# A nanobody against the toxin CcdB

The nanobody covered a largely hydrophobic surface of CcdB, a toxin from Rhodospirillales, made up of the C-terminal helix and the neighbouring loops and strands. Every structure and every effect on binding described here came from computation, and none was measured.

Target sequence: MAQFDVHRNRGATRSGTPYLVVVQSQRFDASKRRVVVPLLAADAVQTAEPSLTPTFVVERRDVLLNPLQLASVPAEQLGERVCSLADDSDRIVAAIDLLISRAWG

Starting nanobody: QVQLVESGGGSVQAGGSLRLSCAASGVDDELIIMGWFRQAPGKQREFVAAIIIGLERLYYADSVKGRFTITRDNAKNTMYLQMDSLKPEDTAVYYCNAPLSLENPWGGGYWGQGTQVTVSS

Here is the predicted structure of the unmutated complex.
Amino acid sequence: MAQFDVHRNRGATRSGTPYLVVVQSQRFDASKRRVVVPLLAADAVQTAEPSLTPTFVVERRDVLLNPLQLASVPAEQLGERVCSLADDSDRIVAAIDLLISRAWG
Amino acid sequence: QVQLVESGGGSVQAGGSLRLSCAASGVDDELIIMGWFRQAPGKQREFVAAIIIGLERLYYADSVKGRFTITRDNAKNTMYLQMDSLKPEDTAVYYCNAPLSLENPWGGGYWGQGTQVTVSS
Repeated sequence: MAQFDVHRNRGATRSGTPYLVVVQSQRFDASKRRVVVPLLAADAVQTAEPSLTPTFVVERRDVLLNPLQLASVPAEQLGERVCSLADDSDRIVAAIDLLISRAWG
Repeated sequence: QVQLVESGGGSVQAGGSLRLSCAASGVDDELIIMGWFRQAPGKQREFVAAIIIGLERLYYADSVKGRFTITRDNAKNTMYLQMDSLKPEDTAVYYCNAPLSLENPWGGGYWGQGTQVTVSS
């Protein structure tokens, strides 16, 4: 599981949250857990702030990154790897940075 | 149950250094973010620094950037704040924090009891 890999969500919420993107650094690969951000089905969610919740295309679907639900999950809960968002990692990192600045500020 | 215990506070002359520690117990797999806050007499608690565990991203308030360094020792479940080039305006009670929700980190999550830092001119 590489940083910015997108996996299917094996959890009960998969209809509204079809994917999870791994944001954890490879330096923590010994951990049995992975830090992820949910990718929400865009047709199920409305957003007023695109920079905090940017949209990506995964398997020809529009999905919305929701950093507010940043979570640590057991590695076993990550399903099939479907793609990488590494080429768009700057947008993912920027959304996380913005969230932290807003949460503290 | 998570407990956060700060240590390393004290008195120092301006220009000096201190290193604060925050030991976490009863946690690990549920904490994603840890941070330092401070509260000076008569002021609201303010953000100092934070780390997202596992991403290795570090965040600093503008007032401390370049002078303070946050680190974490995962083996010891301990976060540190190295404070260099200390100024009298850094005088405050410093709190370790681990939020449960990024929507309201100040109203929820775990807080330590605080450690006093006093910087004399």

Residues are numbered sequentially along each chain, without an antibody numbering scheme. Each trial changed the nanobody and was compared with the incumbent, the best design up to that point.

## The terminal helix and its surroundings

Trial 1 combined Ile52Arg in CDR2 with Leu102His and Pro105Gly in CDR3. The original residues lay against the target's Ile100, Leu99 and Trp104, respectively. Predicted binding was greatly reduced, and the variant could not be placed reliably. Disturbing three nonpolar contacts with the helix probably cost too much, though no single change could be blamed.

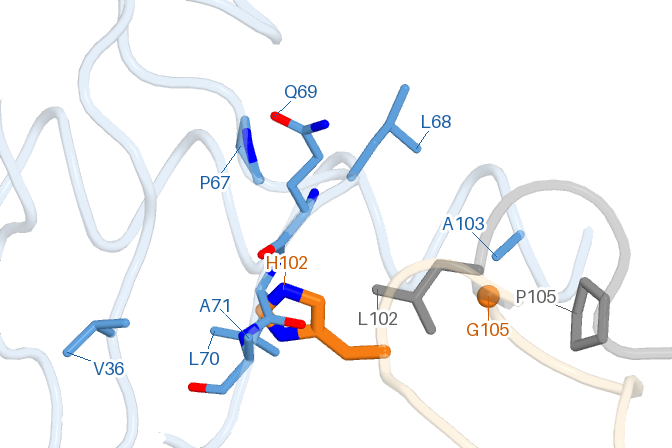
Leu102His and Pro105Gly overlaid on the incumbent's pose near the target's Leu68, Leu70 and Ala103, with old side chains gray, new ones orange and target residues blue. Only one of the repeated predictions is pictured each time, with dashes for its possible hydrogen bonds; the discussion ignores those that don't recur across predictions.

In trial 2, Trp106Phe replaced a CDR3 residue that only grazed the target's Ala103 and Trp104. Predicted binding was essentially unchanged, and the incumbent stayed. Phenylalanine rested against Trp104, so either aromatic ring seemed to serve in this setting.

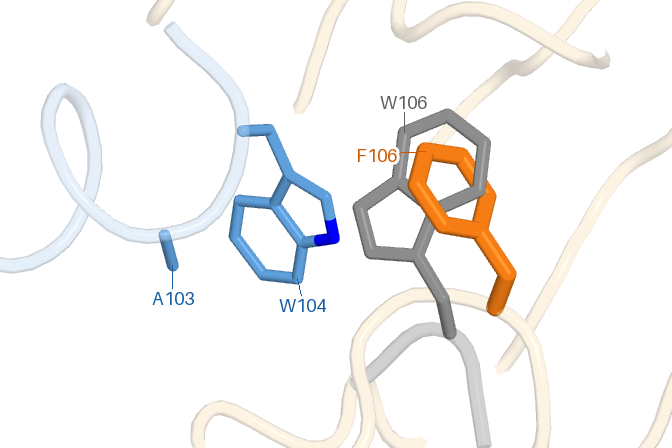
Trp106Phe beside the target's Ala103 and Trp104.

Trial 3 made Gly54Ala in CDR2, where glycine formed a backbone-to-backbone hydrogen bond with the target's Ser25. The variant came out ahead in the prediction and became the incumbent. Alanine kept that bond and added contacts with the target's Gln24 and Val35, the latter given up by binder Leu55. Binder Ile53 and Asn74 also reached the target's Phe28. The methyl group probably filled a small gap and may have steadied the loop.

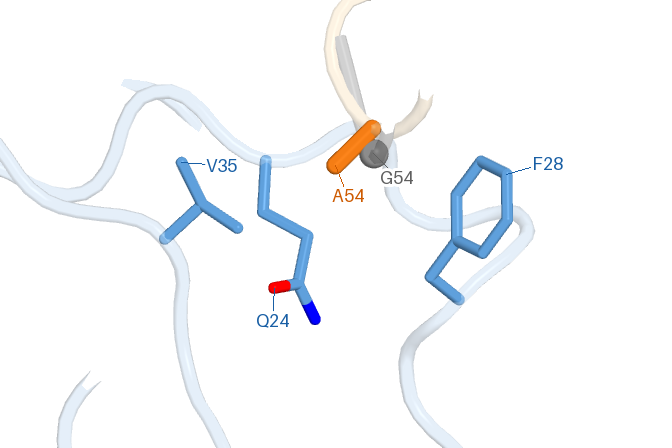
Gly54Ala with the target's Gln24, Phe28 and Val35.

Trial 4 tested Pro105Leu, at a proline that by then sat against the target's Ala103. Predicted binding stayed about level, and the change was not kept. Leucine touched the same alanine, apparently finding no further surface to bury, while binder Leu55 lost contact with the target's Ile96.

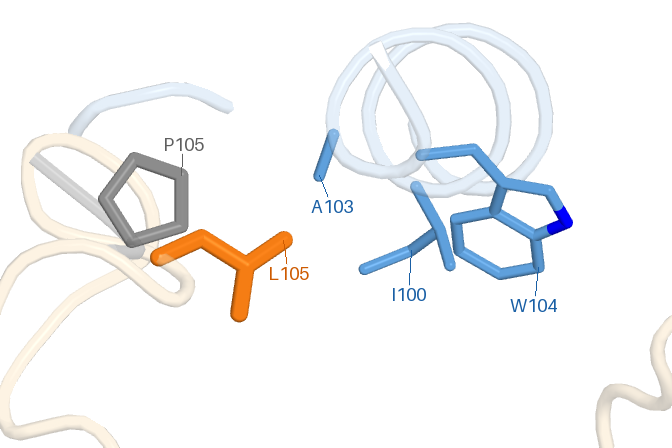
Pro105Leu near the target's Ile100, Ala103 and Trp104.

Trial 5 brought together Ile32Tyr, Ile33Gln and Pro99Glu. In CDR1, Ile32 had covered the target's Leu70, Ala71 and Ser72, and Ile33 had skimmed its Ile100, while binder Pro99 had no consistent partner. Predicted binding was much weaker, with no dependable arrangement of the two proteins. Extra bulk at position 32 or new polar groups near the hydrophobic helix could each have been responsible.

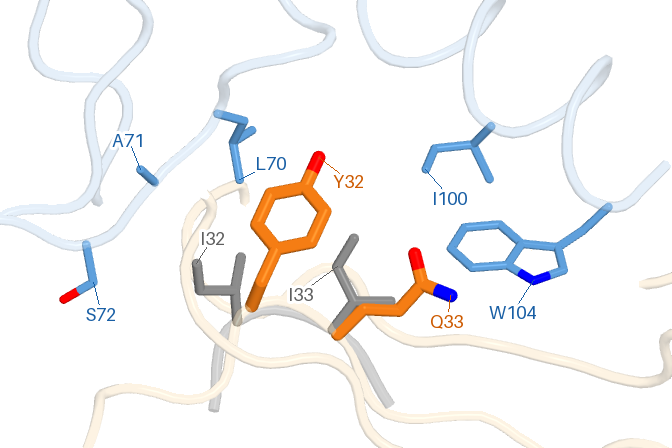
Ile32Tyr and Ile33Gln overlaid on the incumbent's pose, with the target's Leu70, Ala71, Ser72, Ile100 and Trp104.

The changes in trial 6 were Ile52Leu, Leu100Glu and Pro105Leu. Binder Ile52 touched the target's Ile100, binder Leu100 made no lasting contact, and Pro105 touched the target's Ala103. Predicted binding improved greatly, and all three passed into the new incumbent.

Leu52 stayed on the target's Ile100, where binder Ile33 joined it. Leu105 now spanned the target's Ile100, Ala103 and Trp104, with a backbone hydrogen bond to the last, while binder Glu100 remained uninvolved. Closer packing around the helix was a plausible explanation. Since Pro105Leu alone had made no difference, the gain apparently needed at least one of its companions.

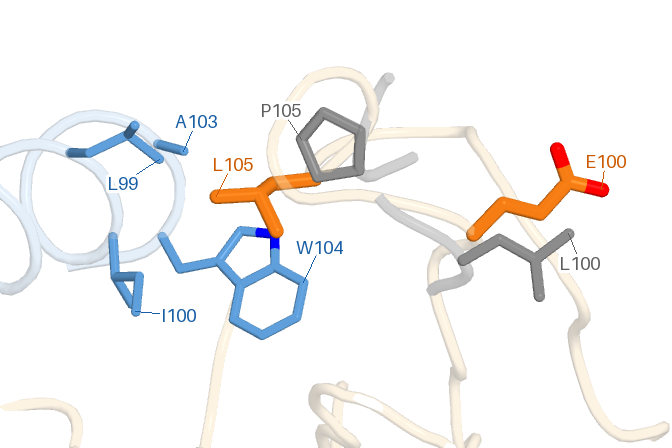
Pro105Leu and Leu100Glu with the target's Leu99, Ile100, Ala103 and Trp104.

## CDR2 and the charged rim

Trial 7 introduced Leu55Lys, Glu56Arg and Glu103Ile. Leu55 had lain on the target's Val23, and Glu103 on its Leu68. Glu56 had rested against the target's Ser25, Arg27 and Phe28, hydrogen bonding to the serine and forming a salt bridge with the arginine. The variant fell far behind in the prediction and had no trustworthy pose. Placing two positive charges near Arg27 while removing its acidic partner was a likely cause, though untested in isolation.

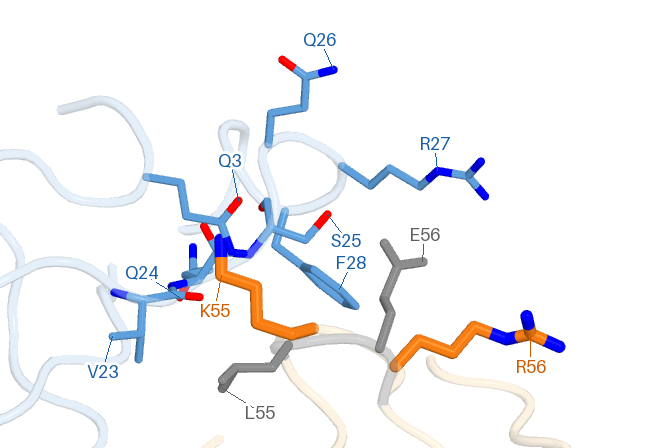
Glu56Arg and Leu55Lys overlaid on the incumbent's pose, with the target's Val23, Ser25, Arg27 and Phe28.

Trial 8, Arg57Asn, replaced an arginine that leaned on the target's Val93 and formed a salt bridge with its Asp97. Predicted binding dropped sharply. Asparagine managed a hydrogen bond to Asp97 but no longer reached Val93, and binder Trp106 lost a hydrogen bond to the backbone of the target's Ala103. A short, neutral amide seemed a poor substitute for arginine's charge and long aliphatic stem.

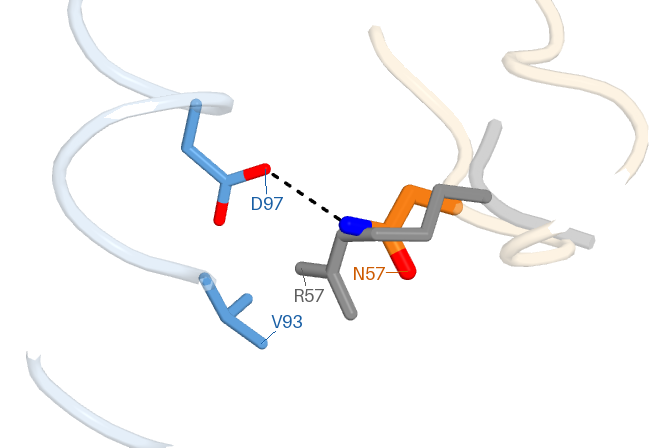
Arg57Asn with the target's Val93 and Asp97.

Trial 9 made three changes: Glu56Asp, Tyr59Phe and Leu105Phe. Glu56 engaged the target's loop around Arg27, and Leu105 covered the end of its helix. Tyr59 lay against the target's Asp97 and Ile100, with a hydrogen bond to the aspartate. Much weaker binding was predicted, and no convincing complex emerged. Although each change was chemically modest, together they shortened an acid, removed a hydroxyl and enlarged a packed side chain, suggesting that exact fit mattered.

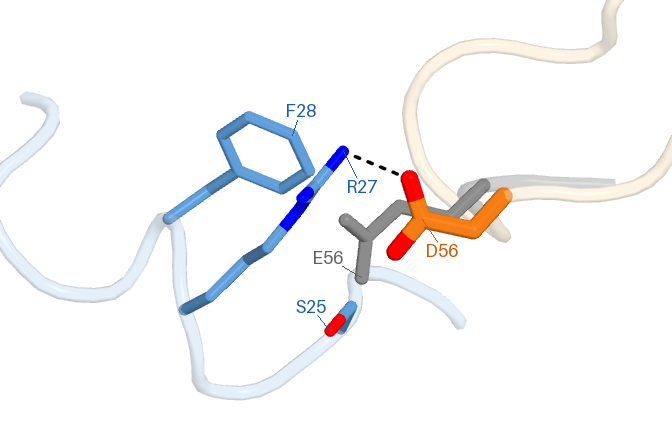
Glu56Asp with the target's Ser25, Arg27 and Phe28.

Trial 10 changed that tyrosine alone, with Tyr59Arg, at the same contacts with the target's Asp97 and Ile100. Predicted binding was strongly reduced. Despite its complementary charge, arginine did not pair with Asp97. It touched the target's Ile100 and hydrogen bonded to its Ser101 instead, while binder Leu105 and Trp106 each lost an interaction with the helix. Tyrosine probably suited the site by offering both a flat packing surface and a well-placed hydroxyl.

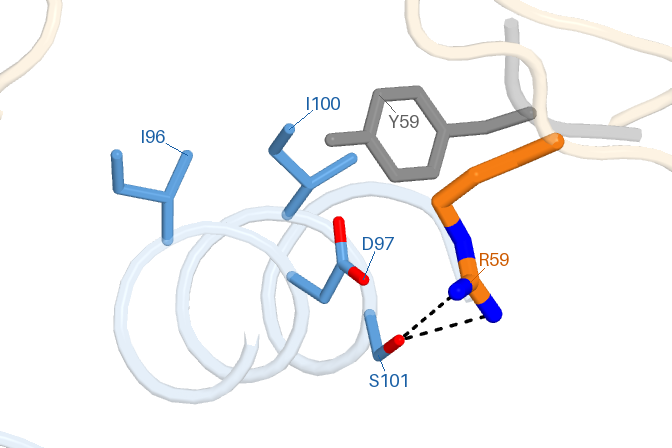
Tyr59Arg with the target's Asp97, Ile100 and Ser101.

In trial 11, Leu55Trp enlarged the residue resting on the target's Val23. This design came out far behind in the prediction. Tryptophan reached the target's Phe4, Val93 and Ile96 as well as Val23, but binder Glu56 lost its packing and hydrogen bond with the target's Ser25. The large ring may have gained its contacts by pushing the loop out of position.

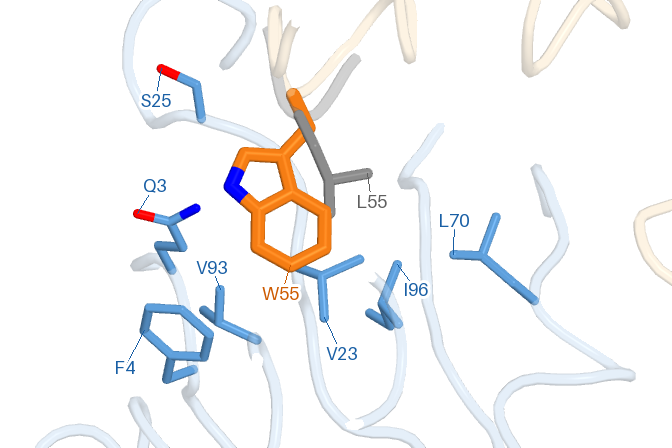
Leu55Trp among the target's Phe4, Val23, Ser25, Val93 and Ile96.

## CDR1 and the neighbouring loops

Trial 12 combined Ile32Val, Ala54Gly and Trp106Phe. Ile32 touched the target's Leu70, and Ala54 touched its Val35 while bonding to Ser25. Trp106 lay on the target's Ala103 and Trp104 and hydrogen bonded to the alanine's backbone. Predicted binding was weaker.

Valine contacted the target's Leu70, Ala71 and Ser72, and binder Asp29 gained hydrogen bonds with its Arg33 and Ser72. However, glycine gave up Val35, and phenylalanine retained only its packing on Ala103. Undoing trial 3 was a plausible contributor, as was removing an indole hydrogen bond donor that now had a partner.

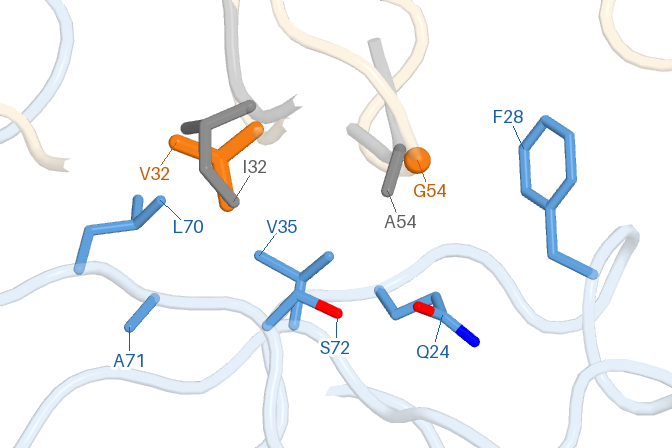
Ala54Gly and Ile32Val with the target's Gln24, Val35, Leu70, Ala71 and Ser72.

Trial 13 comprised Asp29Arg, Tyr59Val and Pro99Glu. Asp29 just brushed the target's Arg33, Tyr59 engaged its Asp97 and Ile100, and Pro99 now lay against its Trp104. Predicted binding fell steeply, leaving the pose uncertain. Losing the tyrosine may have been enough, given trial 10, but the new charges near Arg33 and Trp104 could also have hurt.

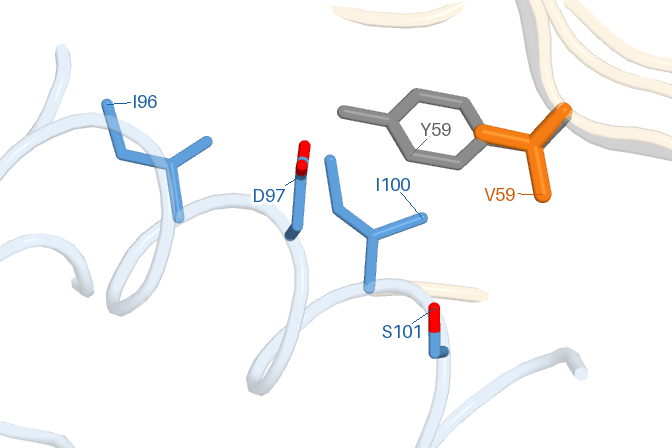
Tyr59Val overlaid on the incumbent's pose, with the target's Ile96, Asp97, Ile100 and Ser101.

Trial 14 tested Ile33Thr, where isoleucine bridged the target's Ile100 and Trp104. The prediction put the variant far behind the incumbent. Threonine retained Trp104 but lost Ile100. Being smaller and more polar, it probably left a gap and set a hydroxyl in a hydrophobic cluster.

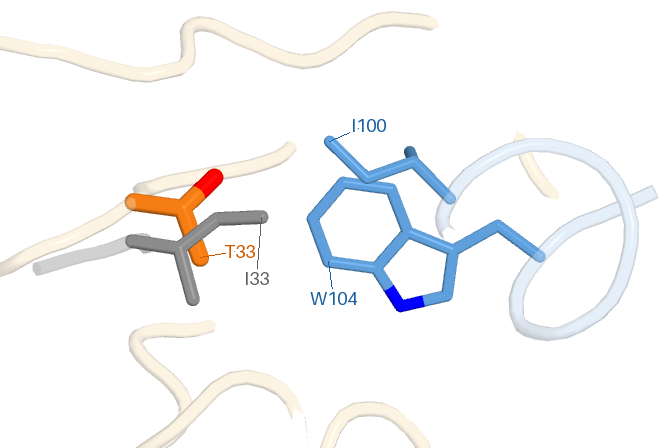
Ile33Thr with the target's Ile100 and Trp104.

With Leu55Val, trial 15 shortened the side chain lying on the target's Val23. There was no appreciable change in predicted binding, and leucine was retained. Valine preserved the contact, while binder Ile53 gained the target's Phe28 and binder Ile32 lost its Leu70. Taken with trial 11, this suggested that a modest aliphatic group sufficed here.

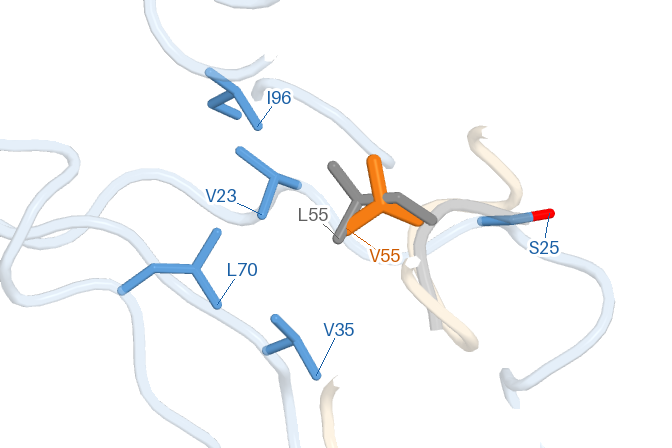
Leu55Val with the target's Val23, Ser25 and Val35.

Trial 16 joined Gly35Ala, Ala50Tyr and Leu55Pro. Binder Gly35 lightly touched the target's Trp104, Ala50 sat against that same ring, and Leu55 met its Val23. Predicted binding was far weaker, and the binder's position could not be established. Tyrosine may have filled the space Trp104 needed, or proline may have distorted CDR2 beside its backbone bond to the target's Ser25.

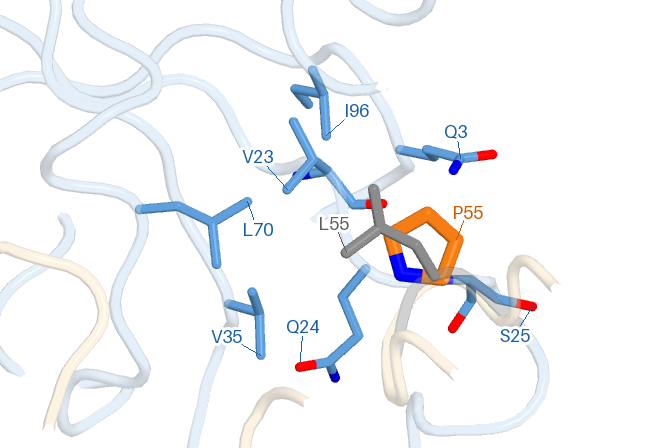
Leu55Pro overlaid on the incumbent's pose, with the target's Val23, Gln24, Ser25 and Val35.

Trial 17 made Glu30Ile, Gly35Thr and Glu103His. Glu30 had glancing contacts with the target's Ser31, Arg33 and Ser72, Gly35 grazed its Trp104, and Glu103 lay on its Leu68. Predicted binding was reduced.

Ile30 remained peripheral, Thr35 pressed against the target's Trp104, and His103 added a hydrogen bond to the backbone of its Leu68. Meanwhile, binder Ile33 lost the target's Ile100 and binder Pro99 lost Trp104. Threonine may have crowded this cluster, though its effect was not separated from the others.

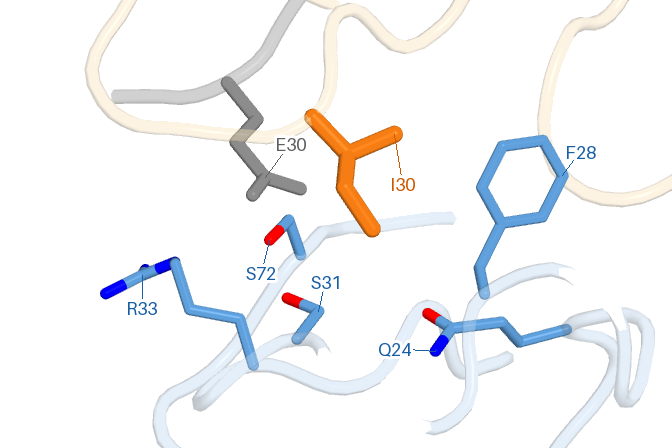
Glu30Ile near the target's Gln24, Phe28, Ser31, Arg33 and Ser72.

## What the CcdB surface asked of a binder

The best design was the one from trial 6, carrying Ile52Leu, Gly54Ala, Leu100Glu and Pro105Leu. Its interface was modelled with confidence, and its predicted binding was far stronger than that of the starting nanobody.

Final nanobody: QVQLVESGGGSVQAGGSLRLSCAASGVDDELIIMGWFRQAPGKQREFVAAILIALERLYYADSVKGRFTITRDNAKNTMYLQMDSLKPEDTAVYYCNAPESLENLWGGGYWGQGTQVTVSS

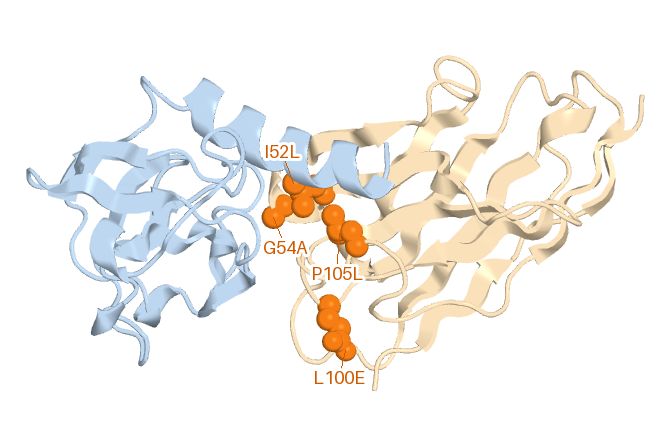
The whole final complex, with the target pale blue, the binder pale orange and side chains that differ from the start as orange spheres.

The predictions favored a close hydrophobic fit around the target's Ile100 and Trp104. Binder Ile33 and Leu105 spanned both, and Leu52 covered Ile100. Phe37, Phe47, Ala50, Pro99 and Trp106 surrounded Trp104, with Gly35 apparently leaving it room.

CDR2 supplied the main polar anchors. The predictions favored arginine at binder position 57 and tyrosine at 59, both engaging the target's Asp97. They preferred alanine over glycine at 54 and accepted leucine or valine at 55. Glu56 paired with the target's Arg27 and Ser25, although it was only ever replaced alongside other changes.

Changes to avoid, on these predictions, were a smaller polar residue at binder position 33, loss of the long basic side chain at 57, replacement of Tyr59 and a bulky ring at 55. Added bulk near the target's Trp104 and positive charge near its Arg27 were also suspect. New contacts did not improve predicted binding when they came at the expense of the helix packing or the CDR2 anchors.